# Substitutions in a minibinder against a Bacteroidales TIR domain protein

Our target is a Toll/interleukin-1 receptor (TIR) domain-containing protein from Bacteroidales.

Target sequence: MPNPDIPIDDKANPNPDEMDHQVFISYSRKDSEAVRPICGILNELNVKYWIDIDGIYSGDNYKEIIGHAIKETDLVLFVSSVNSNSSKNVTKEIGLADKYGKTIIPVRLDNSPYNPKIDYDLNSIDCIDISGGNPEMYEKLRKTVRARLVISCSSTKK

Starting minibinder: QPRVASPAEVAELRAIIRQVRRGLPDMPELGRKNARNVMRLYLKYRGLRFTRAQFAEINRAIETGQ

This is the structural model for those sequences.
Amino acid sequence: MPNPDIPIDDKANPNPDEMDHQVFISYSRKDSEAVRPICGILNELNVKYWIDIDGIYSGDNYKEIIGHAIKETDLVLFVSSVNSNSSKNVTKEIGLADKYGKTIIPVRLDNSPYNPKIDYDLNSIDCIDISGGNPEMYEKLRKTVRARLVISCSSTKK
Amino acid sequence: QPRVASPAEVAELRAIIRQVRRGLPDMPELGRKNARNVMRLYLKYRGLRFTRAQFAEINRAIETGQ
């Protein structure tokens, strides 16, 4: 009978590389309803993603984990709203993504201005405006994500 | 090579996972997905692996949010 204190073999332990996320979603917890259709699109694309939960964690160990998640991602979706643009955590995540040279796609929920700390870096970047619920803009989001990830991960098959 | 996680590291990771799950109460499958990503990054960047008992405890926390 297996001893519960013996390490499981390497193939049975979680494989850190197999669970790497391709997309990091930076959003305010106050916008969780608007994020659901975005996640639905990623699920349909069979895309691995991380979604950061603004305002839930404060420990240094969690901040380190978030930094690694952003550094490992292929694409950052910034869910832009009055809530996220007033969030220190969200704006720090976007600043970090920019520092690491990550592709950032702003997905706008409203017409709020970007936080001044990230505004210069984002105003030259095309955004996807889903504030009106237009199905065409959700399709543009799907195509944009697919195009960016095909460039990054097309050699990996499961 | 990965070392076995200490009891303190398992407790810390479990606490983080519970907060992830509590932060997404209306989207439990997304909460589970986030929690699994937290687990894997925690293991990767600290060079850790689990015993069978540790993995069972962490996976239960991921699945139930408890």
């Amino acid at each position: 009978m297996p001893n519960p204190d013996i390490p499981i073999d390497d193939k049975a332990n979680p494989n850190p590389d197999e669970m790497d996320h391709q997309v990091f979603i930076s959003y305010s917890r106050k916008d969780s309803e608007a994020v659901r259709p975005i996640c639905g699109i990623l699920n349909e694309l069979n895309v691995k993603y991380w979604i950061d939960i603004d305002g839930i964690y404060s420990g240094d160990n969690y901040k380190e984990i978030i930094g690694h998640a952003i550094k490992e991602t292929d694409l950052v979706l910034f869910v832009s709203s009055v809530n996220s643009n007033s969030s220190k955590n969200v704006t720090k995540e976007i600043g970090l993504a920019d520092k690491y040279g990550k592709t950032i796609i702003p997905v706008r929920l409203d017409n709020s201005p970007y936080n001044p700390k990230i505004d210069y870096d984002l105003n030259s970047i095309d955004c996807i405006d889903i504030s009106g619920g237009n199905p065409e803009m959700y399709e543009k989001l799907r195509k944009t994500v697919r195009a960016r990830l095909v460039i990054s991960c097309s050699s990996t098959k499961k | 090579q990965p070392r076995v996680a200490s009891p303190a590291e398992v407790a810390e990771l479990r606490a983080i996972i519970r907060q992830v799950r509590r932060g997404l109460p209306d989207m439990p499958e997304l909460g589970r997905k986030n929690a699994r990503n937290v687990m894997r990054l925690y293991l990767k960047y600290r060079g850790l692996r689990f015993t069978r008992a540790q993995f069972a405890e962490i996976n239960r926390a991921i699945e139930t949010g408890q």

The structures and binding effects we discuss are all computed, and would need confirming by experiment.

## K44W

Compared with the parent sequence, our best design so far, K44W computes as negative for binding. Lys44, in the binder's second helix, forms salt bridges with the target's Asp17 and Glu72. With tryptophan, the complex can no longer be modelled reliably, plausibly because a bulky, neutral ring cannot pair with those acids.

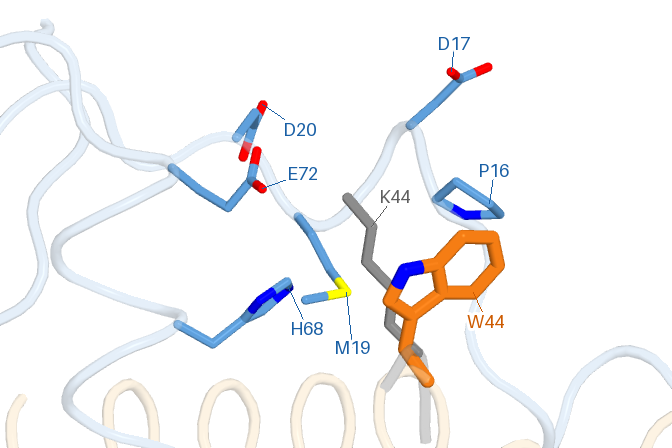
K44W near target Asp17 and Glu72, with the old side chain gray, the new one orange and target residues blue. Only one of the repeated predictions is pictured each time, with dashes for its possible hydrogen bonds; some don't hold up in repeat predictions, and the text doesn't count them.

## M27Y/Y45Q

The M27Y/Y45Q mutant, set against the parent sequence, is a weaker predicted binder. The binder's loop residue Met27 rests against target Arg36, while its Tyr45, in helix 2, lies against target His68 and hydrogen bonds to Glu72. No dependable binding arrangement emerges for the mutant, so we cannot say which substitution is responsible.

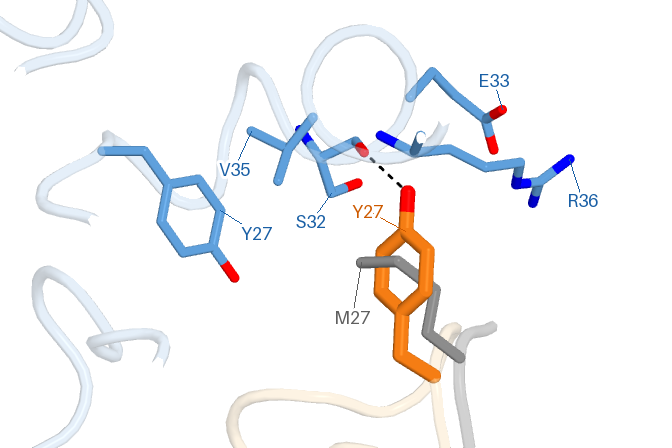
M27Y beside target Ser32, Glu33 and Arg36.

## K33N/Y45L

The modelled interaction is essentially unaffected by K33N/Y45L. In binder helix 2, Lys33 only grazes target Tyr49, and asparagine finds no lasting partner. Leu45 gives up the hydrogen bond to target Glu72 but packs against Glu64 and His68, suggesting that nonpolar contact can serve here.

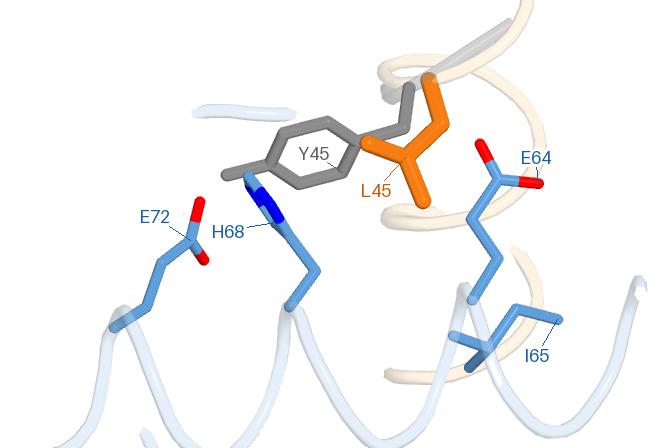
Y45L with target Glu64, His68 and Glu72.

## K44R/F50S

Introducing K44R/F50S should leave predicted binding intact. Arg44 keeps the salt bridge to target Glu72 and exchanges Asp17 for Asp20, which fits a preference for positive charge. In the binder loop after helix 2, Ser50 loses the backbone hydrogen bond that Phe50 makes to target Asn13.

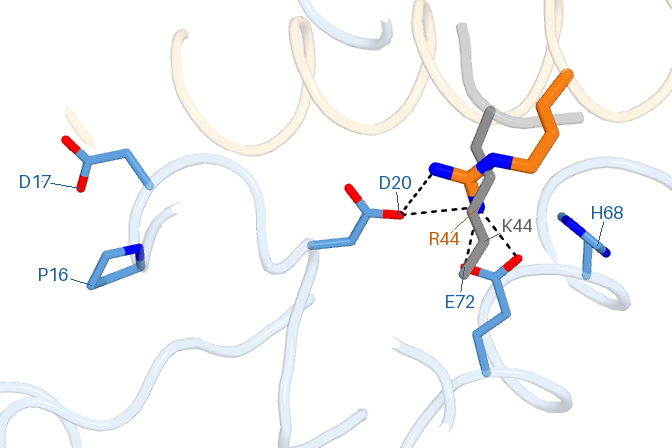
K44R among target Asp17, Asp20 and Glu72.

## V20Y/L43D

For V20Y/L43D, the predicted change in binding is a decrease. Val20, in binder helix 1, nestles against target Ile53 and Tyr57, and Leu43, in helix 2, meets target Pro14. The mutant's placement on the target is uncertain. Tyrosine may crowd the first site, or aspartate may suit the nonpolar proline poorly.

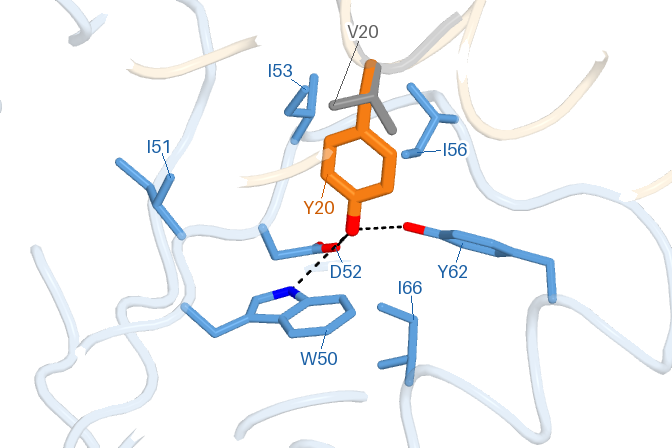
V20Y near target Ile53, Ile56 and Tyr62.

## A53G

Against the parent sequence, A53G computes as flat for binding. Neither alanine nor glycine at this position in binder helix 3 holds a contact with the target, so removing the methyl group appears to cost little.

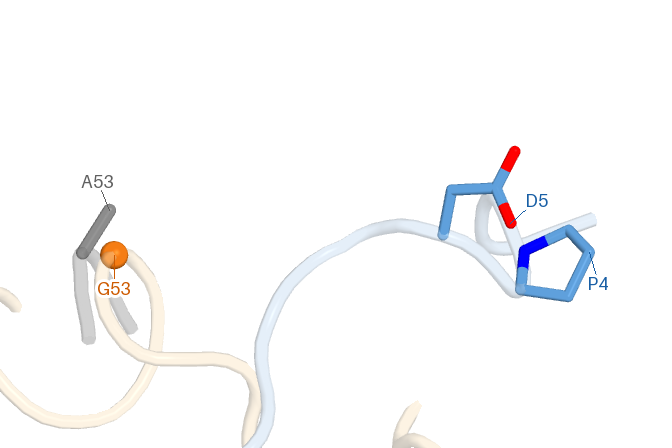
A53G with target Pro4 and Asp5.

## V38T/A53R

The V38T/A53R mutant is predicted to bind about as well as the parent sequence. In binder helix 2, Val38 touches target Trp50, whereas threonine touches Ile65. Arg53 reaches target Pro4 and forms a salt bridge with Asp5. Notice that these new contacts near the target's N-terminus come with no net gain.

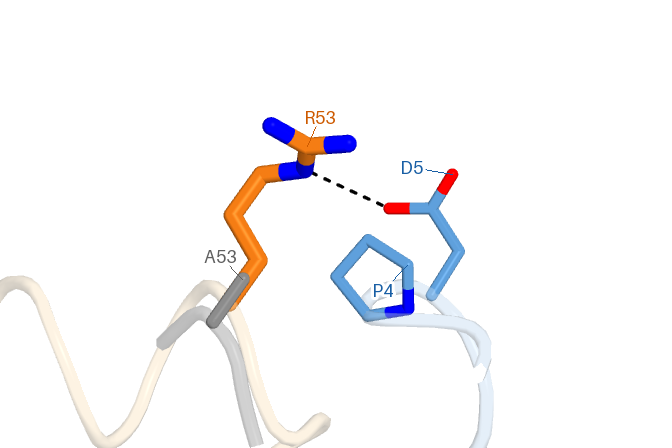
A53R alongside target Pro4 and Asp5.

## D26N/R52V

The computed interaction is much the same with D26N/R52V. Asparagine removes the like-charge pairing of the binder's loop residue Asp26 with target Glu33, but the backbone hydrogen bond to target Arg36 goes too. In helix 3, Val52 meets target Ile8 where arginine meets Pro2. Gains and losses may simply cancel.

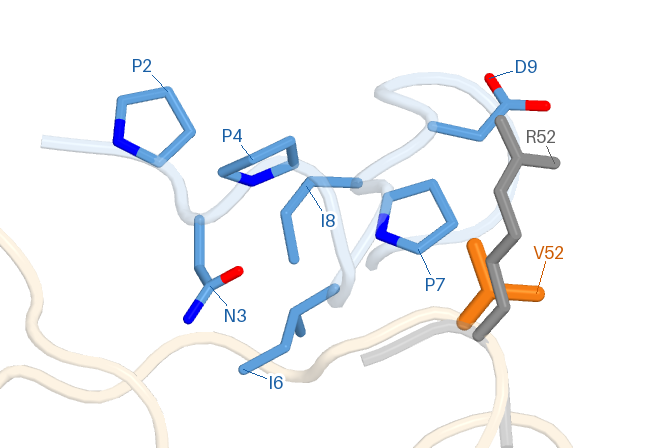
R52V near target Pro2 and Ile8.

## Y45H

Introducing Y45H is expected to preserve binding. Like tyrosine, the binder's new histidine lies against target His68 and hydrogen bonds to Glu72, so the smaller polar ring seems to do much the same job. We still have our starting design as the parent sequence.

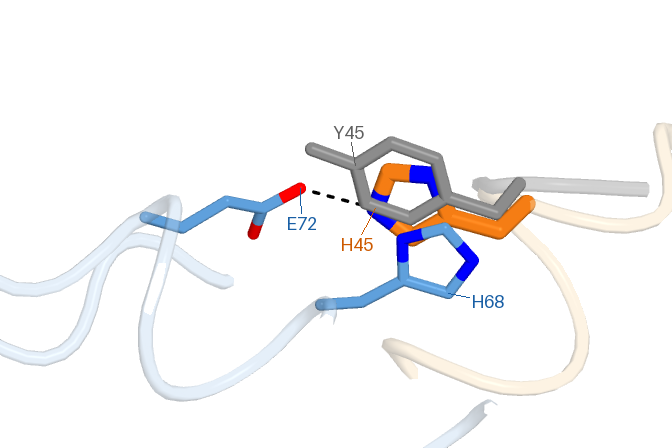
Y45H with target His68 and Glu72.

## M39R

For M39R, the predicted change in binding is an increase. Both methionine and arginine, in binder helix 2, pack against target Pro14, so the direct contact does not explain it. Next door, binder Arg40 gains hydrogen bonds to the backbone of target Pro16 and Glu18, although binder Arg49 loses its salt bridge to Asp10. Extra positive charge may suit this acidic loop. We carry M39R into the parent sequence.

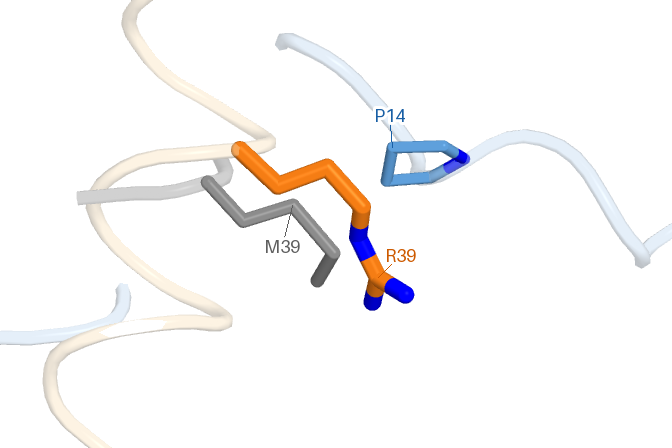
M39R beside target Pro14.

## G47A/F50L

Relative to the updated parent sequence, G47A/F50L computes as negative for binding. Position 47, in a binder loop, stays clear of the target either way. Leu50 lacks the backbone hydrogen bonds of Phe50 to target Ile8 and Asn13, and binder Arg40 loses those it has just gained. Since Ser50 is tolerated in an earlier mutant, losing phenylalanine may not be the whole explanation.

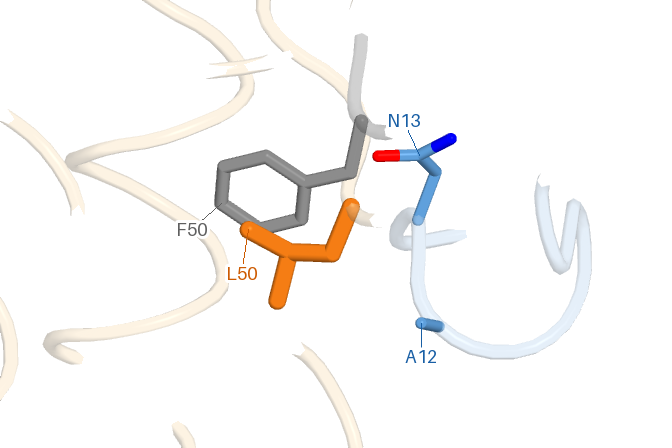
F50L next to target Ala12 and Asn13.

## L24F/N34Q

The L24F/N34Q mutant, set against the parent sequence, is a stronger predicted binder. In the binder's loop, Leu24 touches target Ile53, while the larger phenylalanine also covers Ile51. In helix 2, Gln34 keeps the hydrogen bond to the backbone of target Ile51 and adds packing against Trp50 and Ile51. Binder Asn37 also gains a hydrogen bond to the backbone of target Tyr49. Fuller coverage of this hydrophobic strand probably helps, and both substitutions go forward.

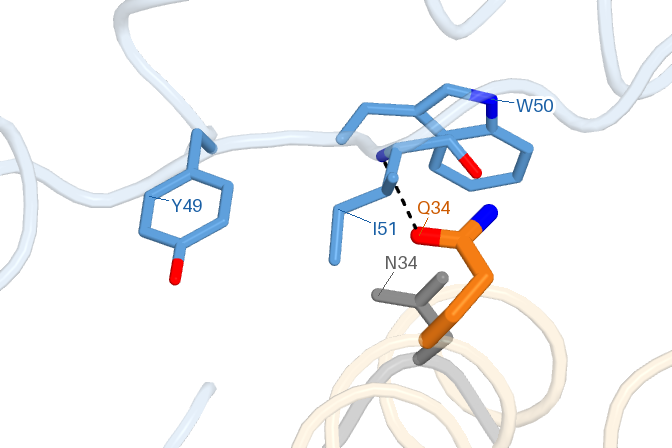
N34Q along target Tyr49, Trp50 and Ile51.

## G23H/N37L

The predicted interaction suffers badly with G23H/N37L. In binder helix 1, Gly23 only brushes the target, whereas histidine hydrogen bonds to target Tyr27 and presses against Arg29. Leu37 still meets target Trp50, but its side chain cannot replace the hydrogen bond from Asn37 to the Tyr49 backbone. That loss, crowding at position 23, or both could be the cause.

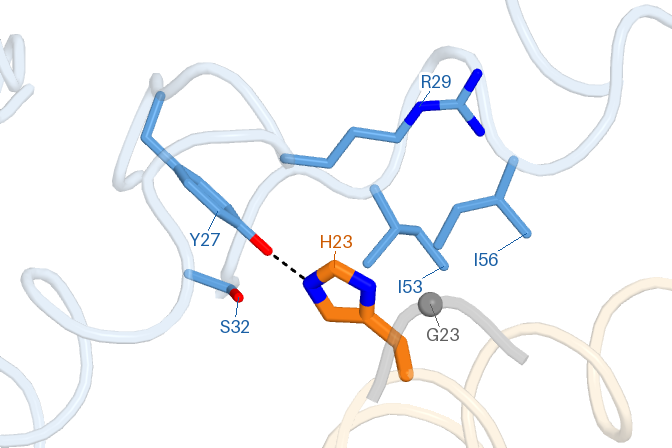
G23H near target Tyr27 and Arg29.

## R36L/L41E

Introducing R36L/L41E leaves modelled binding about where it is. In binder helix 2, Leu36 gives up arginine's salt bridge to target Asp17. Leu41 sits against target Trp50, Ile65 and Ala69; glutamate keeps Trp50, touches His21 and hydrogen bonds to His68, but comes close to the like-charged Asp20. The contacts do not readily explain this tolerance.

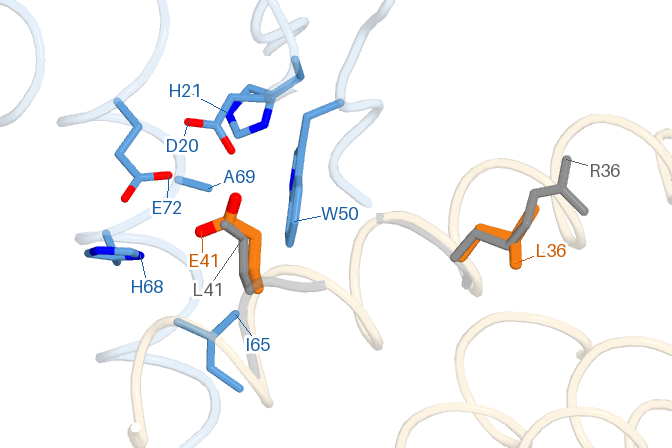
L41E and R36L, with target Asp20, His21, Trp50 and His68.

## E12D/G23A

For E12D/G23A, we predict no appreciable change in binding. In binder helix 1, the shorter Asp12 keeps glutamate's hydrogen bond to target Asn61 but not its packing. Ala23 settles against target Ile53 and Ile56, so there appears to be room for a methyl group.

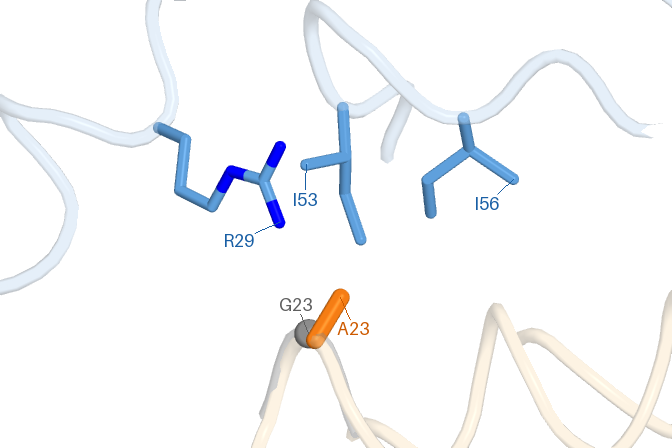
G23A beside target Ile53 and Ile56.

## K33L/F55W

Compared with the parent sequence, K33L/F55W computes as positive for binding. The binder's Leu33 packs against target Tyr49, as lysine now does, and a nonpolar side chain may suit that ring better. In helix 3, Phe55 rests on target Ile8 and Pro14, yet tryptophan only skims Asn13 and Pro14. The contacts leave the gain unexplained, and we carry both substitutions forward.

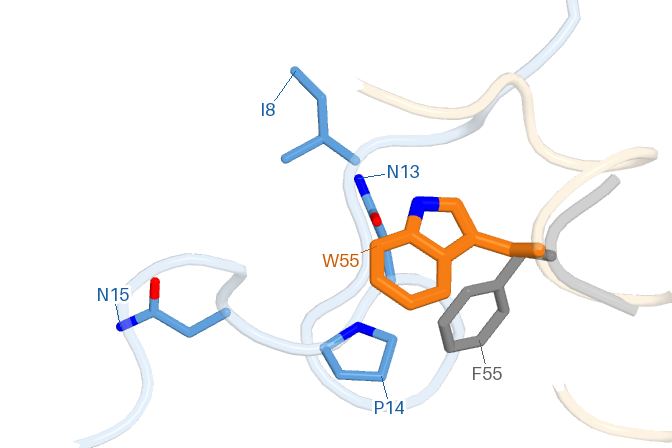
F55W near target Ile8, Asn13 and Pro14.

## S6T/Y45I

The S6T/Y45I mutant is predicted to bind more strongly than the parent sequence. Position 6, near the binder's N-terminus, has no steady target partner before or after. Ile45 gives up the hydrogen bond to target Glu72, keeps His68 and adds Ile65. Leucine does not pick up Ile65 in the earlier mutant, so shape may matter, although Y45I is never tested alone. Both substitutions join the parent sequence.

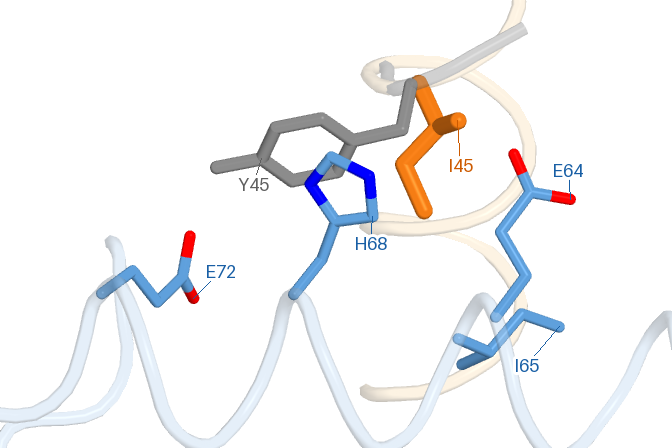
Y45I with target Ile65, His68 and Glu72.

## L30K

The modelled interaction suffers with L30K. Leu30, in binder helix 2, packs against target Cys39 and Tyr49; lysine keeps Cys39 but trades Tyr49 for Ile51. A charge with no salt-bridge partner is probably a poor fit for this nonpolar patch, and leucine stays.

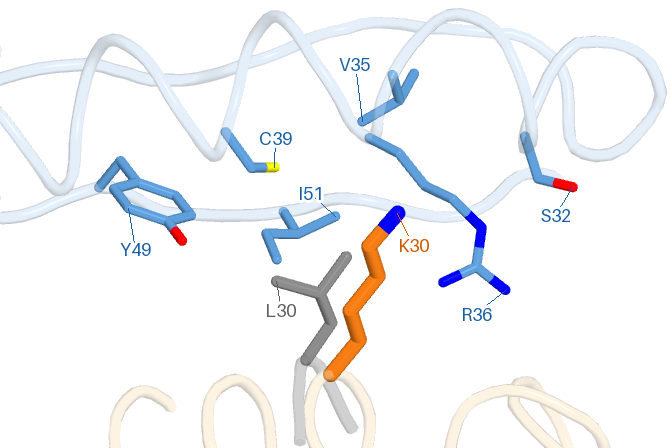
L30K among target Cys39, Tyr49 and Ile51.

## The resulting design

Our best design combines S6T, L24F, K33L, N34Q, M39R, Y45I and F55W. Its predicted binding is far better than at the start, and its interface is modelled with confidence.

Final sequence: QPRVATPAEVAELRAIIRQVRRGFPDMPELGRLQARNVRRLYLKIRGLRFTRAQWAEINRAIETGQ

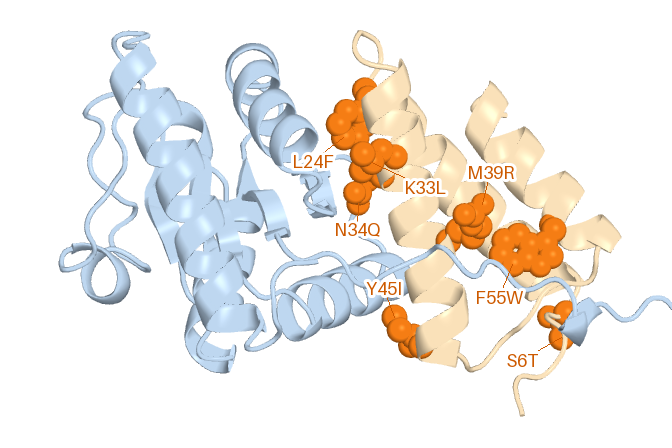
The whole final complex, with the target pale blue, the binder pale orange and side chains that differ from the start as orange spheres.

## What this target wants from a binder

The predictions favor hydrophobic coverage of the target strand from Tyr49 to Ile51 and nearby Ile53, supplied by binder Phe24, Leu30, Leu33 and Val38. Alongside them, the amides of binder Gln34 and Asn37 hydrogen bond to the strand's backbone. Binder Leu41 and Ile45 extend the packing to target Ile65 and His68, though glutamate is tolerated at 41 in a double mutant.

They also favor positive charge facing the target's acids. Binder Arg39 pairs with Glu18, Arg40 and Lys44 with Asp20 and Glu72, and Arg46 with Glu64. At the edge, binder Glu12 hydrogen bonds to target Asn61, and Ile16 packs against Tyr57 and Tyr62. Added contacts with the target's N-terminus show no clear benefit.

The clearest things to avoid, on these predictions, are tryptophan at binder position 44 and lysine at 30. From paired substitutions, we also have reason to be wary of bulky rings at 20, 23 and 27, aspartate at 43, glutamine at 45, alanine at 47 with leucine at 50, and losing the amide at 37.